Interviewer: The target is a MarR family transcriptional regulator from Hyphomicrobiales.

Its sequence is: MRALSTRLAVQLRLDLTLHSILNVHMRDETPGSRLRQFGMMAVLIELAANGTPLTVSAVTTMTGMTRGAAELILESLEERGLIRHHWTRNSIGRGKARTYEFTV

The starting design, an 88-residue minibinder, is: DDDKEFRIMFKAIFKAYLGAAKDAFKAVASSGNKKLLKEVKKAFKKLFKIFKRAEEIFKGGGSDDELLNVLIDVNKINRQFLRIQNNQ

Backbone model:
Amino acid sequence: MRALSTRLAVQLRLDLTLHSILNVHMRDETPGSRLRQFGMMAVLIELAANGTPLTVSAVTTMTGMTRGAAELILESLEERGLIRHHWTRNSIGRGKARTYEFTV
Amino acid sequence: DDDKEFRIMFKAIFKAYLGAAKDAFKAVASSGNKKLLKEVKKAFKKLFKIFKRAEEIFKGGGSDDELLNVLIDVNKINRQFLRIQNNQ
Repeated sequence: MRALSTRLAVQLRLDLTLHSILNVHMRDETPGSRLRQFGMMAVLIELAANGTPLTVSAVTTMTGMTRGAAELILESLEERGLIRHHWTRNSIGRGKARTYEFTV
Repeated sequence: DDDKEFRIMFKAIFKAYLGAAKDAFKAVASSGNKKLLKEVKKAFKKLFKIFKRAEEIFKGGGSDDELLNVLIDVNKINRQFLRIQNNQ
């Protein structure tokens, strides 16, 4: 697929993410929580552009946040339907890790 | 340290929008449509002004609500880039 398709995907993801966080409030979300959700989407876009699998470990390596904090934000994005996960085996085949993908 | 994490995330937001804007510029420039190219250049100027405003809010200890409002403005520019590309 050509670069045009990739460009449109990023633009659409940013638009849908912002629309979701502004118009669908989950629980007692704060403006800061909404900013971090939008920021996480941008982090995932950057990781994808670099060819990095979208995992919690990739996020924590890039951002320095804790796994727990990253998991909470990713879970919120998943509840919004902006991402979903599937399970992959780690490189030694002894465990499973969530790998995320964009829904759009 | 929450500020470091947030700065990295905010930088990623700027990078994503700027990348999309650069791709839109390249597509319009290659089309030869001078009118659309002028529109893209104007949108770029607005985008940089908005990013500068966001950085000033962040450095000045502005609220998360103010930053969310800036992102609304950035996304309006993103939608303008989408419309411009559809018209070429």

What is the site like?

Designer: It is mostly helical, with nonpolar target residues such as Leu14, Leu35 and Phe38 alongside polar ones such as Arg7, Gln11, Asp15 and Glu46. The binder lays its first and third helices across it. All structures and outcomes here are computed predictions, with no binding measurements behind them.

Interviewer: Any binding penalty from glutamine in place of Ala20, in the binder's first helix?

Designer: None is predicted, and no bonus either. Alanine rests against the target's Gln11, whereas glutamine reaches Val10 and Arg7 and hydrogen bonds to the Arg7 backbone. Meanwhile the binder's Asn78 and Gln85 each lose a hydrogen bond to Gln11, so the changes may cancel. The starting sequence remains the working design.

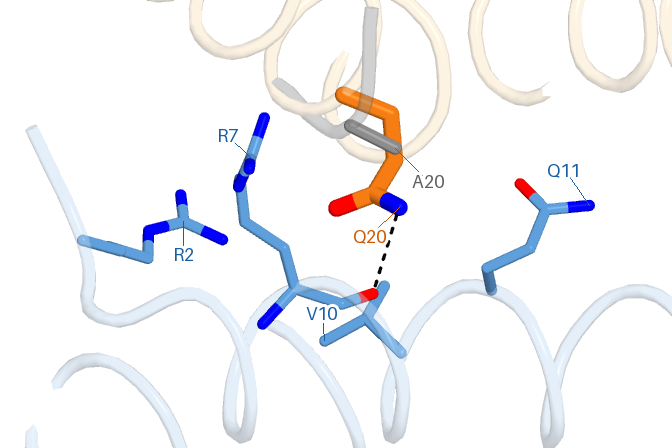
Glutamine (orange) in place of the binder's Ala20 (gray), with target residues Arg2, Arg7, Val10 and Gln11 in blue. Throughout, dashed lines are the polar contacts of just the one model drawn; a bond that most other predictions lack is treated as absent in the text.

Interviewer: Does arginine in place of Phe6, in the same helix, disrupt association with the target?

Designer: No, modelled association is essentially unaffected. Either side chain lies against the target's Leu35, so arginine's hydrocarbon stem may stand in for the ring. Leu35 also gains contact with the binder's Phe10 and loses it with Asp64. The swap is not kept.

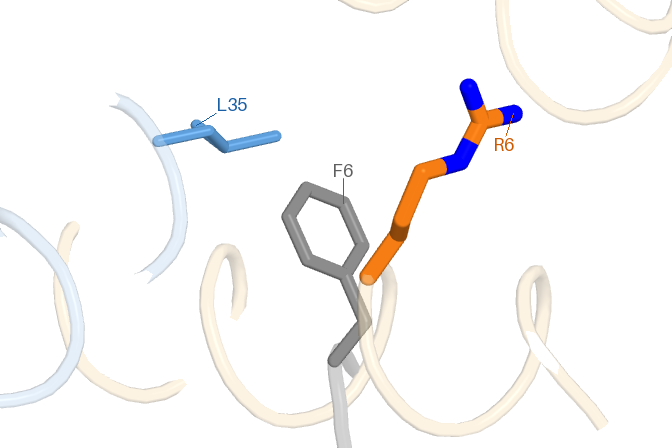
Arginine in place of the binder's Phe6, with the target's Leu35.

Interviewer: What is the net effect on binding of arginine in place of Lys15, also in the first helix?

Designer: A predicted net gain. Lysine packs against the target's Glu46 and forms a salt bridge with it, while arginine keeps only the bridge. Its broad guanidinium group may pair better with the carboxylate, though the contacts alone don't explain the gain. Arg15 joins the working design.

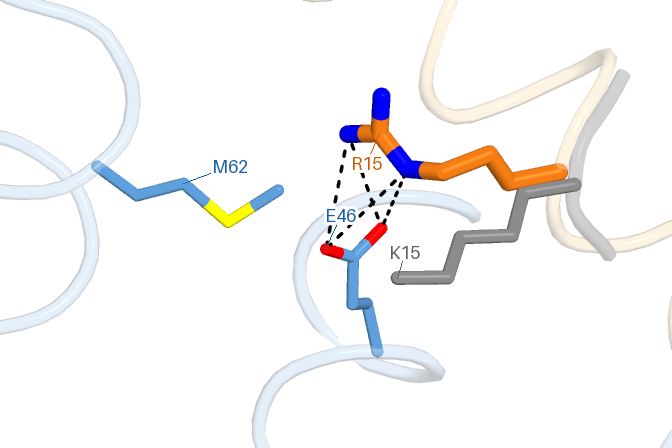
Arginine in place of the binder's Lys15, with the target's Glu46 and Met62.

Interviewer: Any penalty from tyrosine in place of Leu68, in the binder's third helix?

Designer: Yes, a large one in the prediction. Leucine sits among the target's Pro31, Arg34 and Leu35. Tyrosine keeps Arg34 but trades the others for Ile21 and Leu22. On the binder's first helix, Ala12 and Ile13 both lose the target's Ala42, suggesting that the bulky ring disturbs the fit some distance away. Leu68 stays.

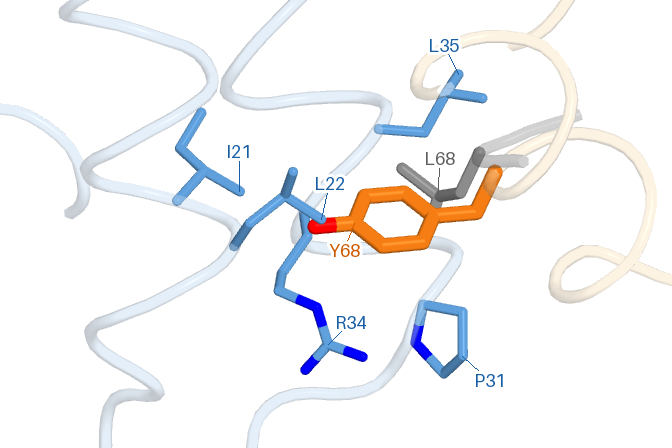
Tyrosine in place of the binder's Leu68, with the target's Ile21, Leu22, Pro31, Arg34 and Leu35.

Interviewer: Does glycine in place of Asn75, further along that helix, disrupt association?

Designer: Yes, predicted association is disrupted. Asparagine hydrogen bonds to the target's Asp15 and leans on Leu18, and glycine hardly reaches either. Losing those contacts probably outweighs a new hydrogen bond from the binder's Ala20 backbone to the target's Gln11. Glycine also tends to loosen helices. The swap is dropped.

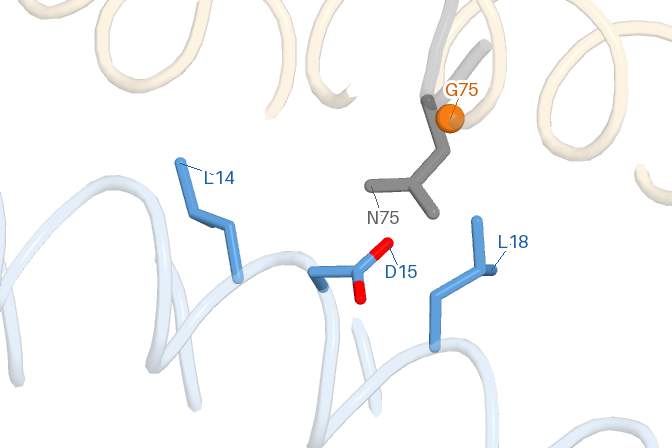
Glycine in place of the binder's Asn75, with the target's Leu14, Asp15 and Leu18.

Interviewer: What is the net effect of giving the working design tryptophan in place of Tyr17?

Designer: A large net loss in computed binding. This first-helix tyrosine nestles against the target's Leu14 and Phe38. With tryptophan the binder cannot be placed reliably, so there are no new contacts to interpret. The larger ring may simply not fit. Tyr17 stays.

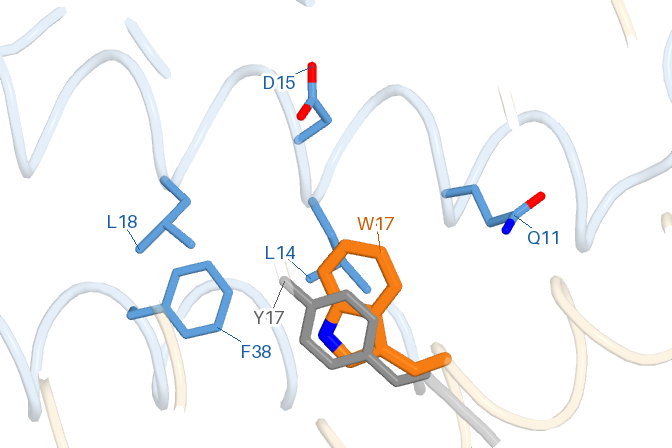
Tryptophan in place of the binder's Tyr17, with the target's Gln11, Leu14, Asp15, Leu18 and Phe38.

Interviewer: Any binding penalty from tryptophan in place of its neighbor, Ala16?

Designer: Yes, a heavy predicted penalty. Alanine touches the target's Leu14, and tryptophan meets Val10 instead. Contacts rearrange elsewhere: the binder's Asp23 gains a salt bridge to the target's Arg7, but its Ala12 and Ala20 come away from the target's Val43 and Gln11, respectively. The rigid ring seems hard to accommodate, and the swap is set aside.

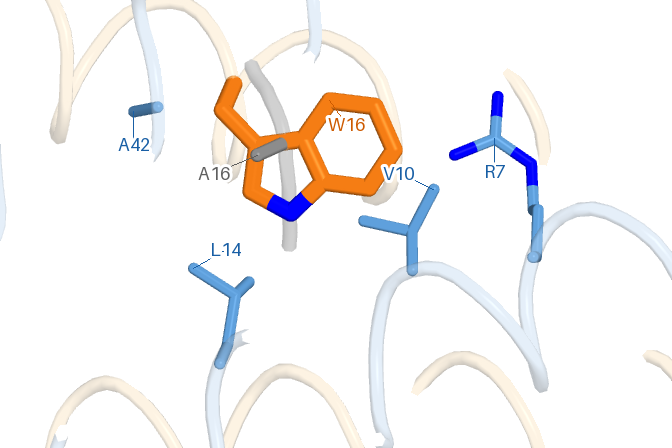
Tryptophan in place of the binder's Ala16, with the target's Arg7, Val10, Leu14 and Ala42.

Interviewer: Does valine in place of Tyr17 disrupt the binder's association?

Designer: Yes, modelled association is severely disrupted. Again no trustworthy arrangement emerges. Valine is probably too short to replace the ring against the target's Leu14 and Phe38. Since a larger and a smaller residue both fare badly, this spot appears to need something near tyrosine's shape, and the working design keeps it.

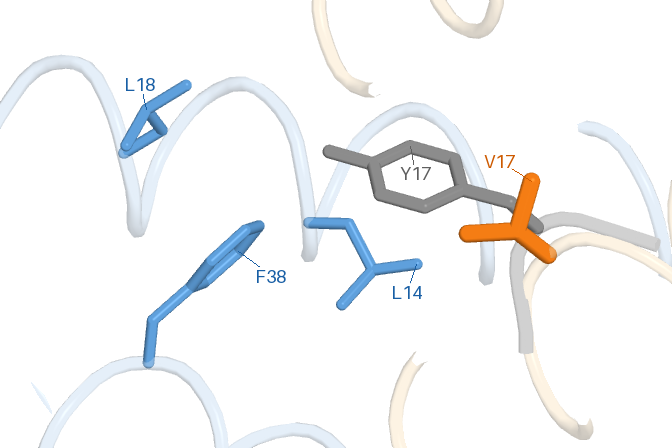
Valine in place of the binder's Tyr17, with the target's Leu14, Leu18 and Phe38.

Interviewer: What is the net effect of glutamine in place of Arg79, in the binder's third helix?

Designer: A net loss in predicted binding. In the working design, arginine lies against the target's Asp15 and His19, with a salt bridge to the former and a hydrogen bond to the latter. Glutamine manages only a hydrogen bond to Asp15. Both charge and reach likely matter, so Arg79 remains.

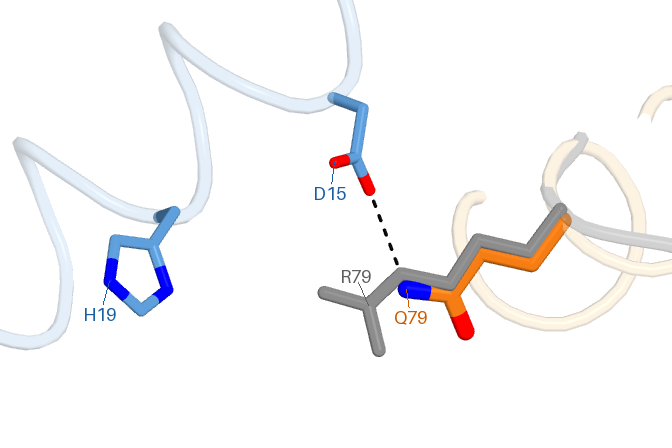
Glutamine in place of the binder's Arg79, with the target's Asp15 and His19.

Interviewer: Any penalty from leucine in place of the binder's Ala16?

Designer: None; it's a predicted bonus. Alanine reaches only the target's Leu14, while leucine adds Val10, Ala42, Ile45 and Glu46. It seems to fill a largely nonpolar hollow that alanine leaves open and tryptophan fits poorly. Elsewhere the binder gains polar bonds to the target's Arg7 and Gln11 and loses packing at Val43 and Arg34. The working design now carries Arg15 and Leu16.

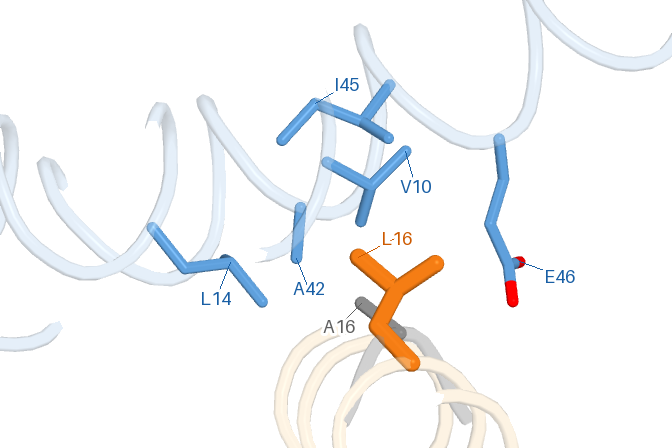
Leucine in place of the binder's Ala16, with the target's Val10, Leu14, Ala42, Ile45 and Glu46.

Interviewer: Does arginine in place of Ile72, in the binder's third helix, disrupt association?

Designer: Yes, computed association suffers. Both residues contact the target's Leu22, and the small changes elsewhere offer no clear explanation. A long, charged side chain may be a poorer partner for that leucine than compact isoleucine. Ile72 stays.

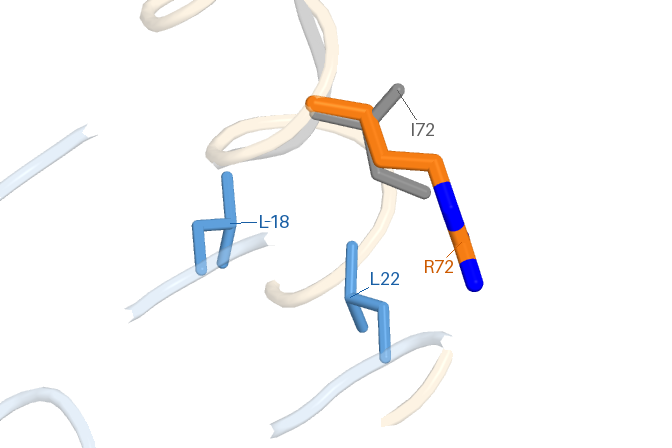
Arginine in place of the binder's Ile72, with the target's Leu18 and Leu22.

Interviewer: What is the net effect when the working design takes aspartate in place of the adjacent Leu71?

Designer: A large predicted loss. Leucine sits against the target's Leu18, Leu35 and Phe38, an entirely nonpolar cluster. The aspartate variant yields no dependable bound structure, plausibly because burying a charge there costs it its water and offers no partner in return. Leu71 is retained.

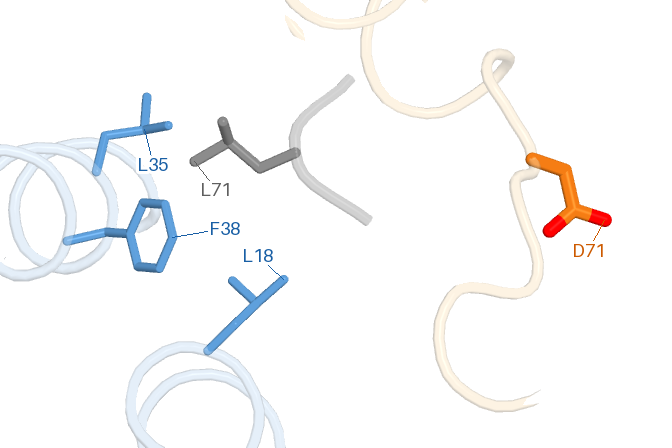
Aspartate in place of the binder's Leu71, laid onto the earlier design's pose, with the target's Leu18, Leu35 and Phe38.

Interviewer: Any binding penalty from valine in place of Met9, in the binder's first helix?

Designer: Yes, a large penalty is expected. Methionine stretches across the target's Gly39, Met40 and Met65, but valine reaches only Gly39. The binder's Glu5 also leaves the target's Gly64 and Met65. New salt bridges from the binder's Asp2 and Glu5 to the target's Arg36 apparently cannot repay the lost packing. Met9 stays.

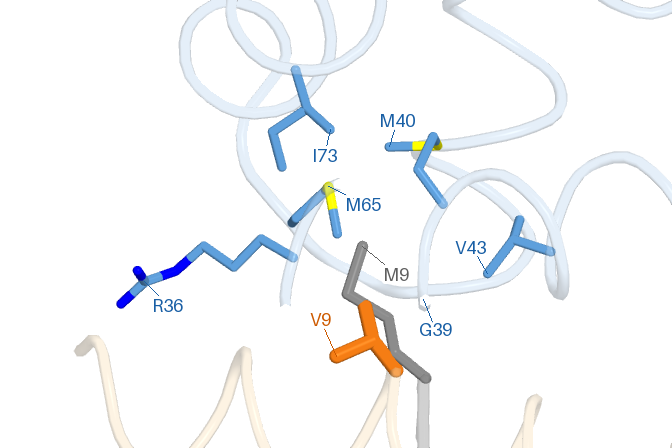
Valine in place of the binder's Met9, with the target's Arg36, Gly39, Met40, Val43, Met65 and Ile73.

Interviewer: Does aspartate in place of Gln85, near the end of the binder's third helix, disrupt association?

Designer: Yes, predicted association is badly disrupted. In the working design, glutamine only grazes the target's Leu8 and Gln11. Aspartate forms a salt bridge with the target's Arg7, but the binder shifts, and its Leu16 loses the target's Leu14 and Glu46. The new bridge may come at the price of better packing, and the swap is not kept.

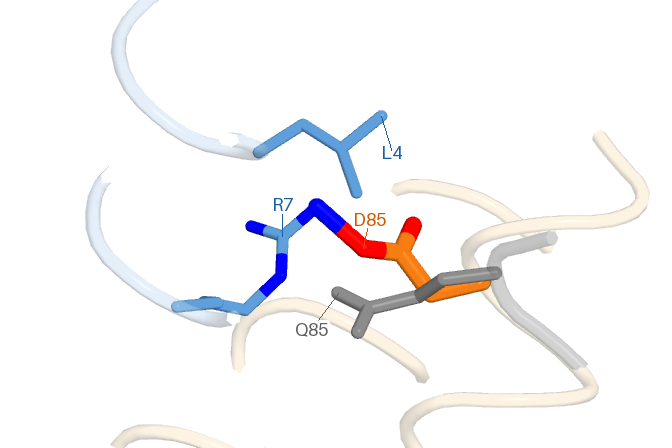
Aspartate in place of the binder's Gln85, with the old binder laid onto the new pose and the target's Leu4 and Arg7.

Interviewer: What is the net effect of leucine in place of the binder's Ile72?

Designer: A net loss in modelled binding. The contact with the target's Leu22 persists, and the binder's Leu68 now touches it too, so the contacts don't account for the loss. Together with the arginine trial, this suggests that isoleucine's particular branching matters. It stays.

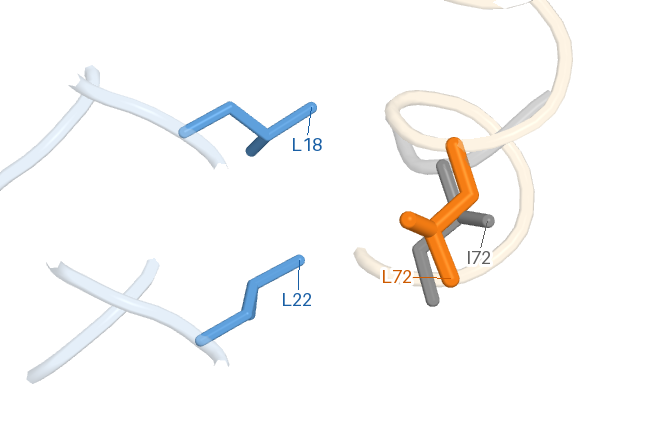
Leucine in place of the binder's Ile72, with the target's Leu18 and Leu22.

Interviewer: Any penalty from leucine in place of the binder's Phe6?

Designer: None; the prediction shows a bonus. Leucine meets the target's Leu35, as phenylalanine does. The binder's Gln85 gains contact with the target's Arg7, while its Glu5 and Met9 lose the target's Gly64 and Met65, respectively. That leaves the cause unclear, though a compact nonpolar side chain may suit Leu35 better than a ring or arginine. Leu6 joins the working design.

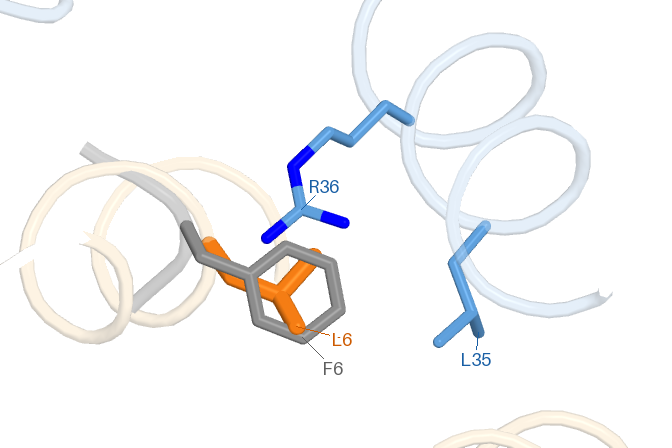
Leucine in place of the binder's Phe6, with the target's Leu35 and Arg36.

Interviewer: Which design comes out best overall?

Designer: The one with leucine in place of Phe6, arginine in place of Lys15 and leucine in place of Ala16. It is predicted to bind far better than the start, and its interface is modelled with confidence.

Its sequence is: DDDKELRIMFKAIFRLYLGAAKDAFKAVASSGNKKLLKEVKKAFKKLFKIFKRAEEIFKGGGSDDELLNVLIDVNKINRQFLRIQNNQ

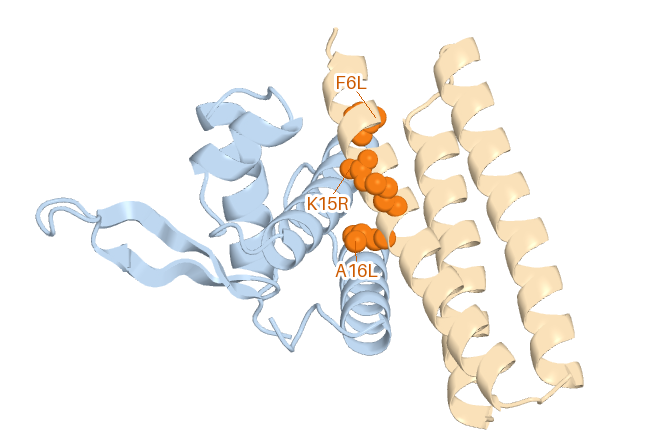
The whole final complex, with the target pale blue, the binder pale orange and the side chains that differ from the start as orange spheres.

Interviewer: So what does this target want from a binder?

Designer: The predictions favor closely fitted, largely nonpolar side chains on both helices. On the binder's first helix, that means Leu6 against the target's Leu35, long Met9 over its Gly39 and Met40, Leu16 among its Val10, Leu14 and Ile45, and Tyr17 against its Leu14 and Phe38. On the third, Leu68, Leu71 and Ile72 cover the target's Pro31, Leu35, Phe38 and Leu22. Around that core, they favor the binder's Arg15 opposite the target's Glu46, and its Asn75 and Arg79 opposite the target's Asp15.

They argue against tryptophan at binder positions 16 and 17, tyrosine at 68, and the shorter side chains tried at 9, 17, 75 and 79. They also disfavor aspartate at 71 or 85, and either arginine or leucine at 72. An added salt bridge is not expected to help if the packing is lost along the way.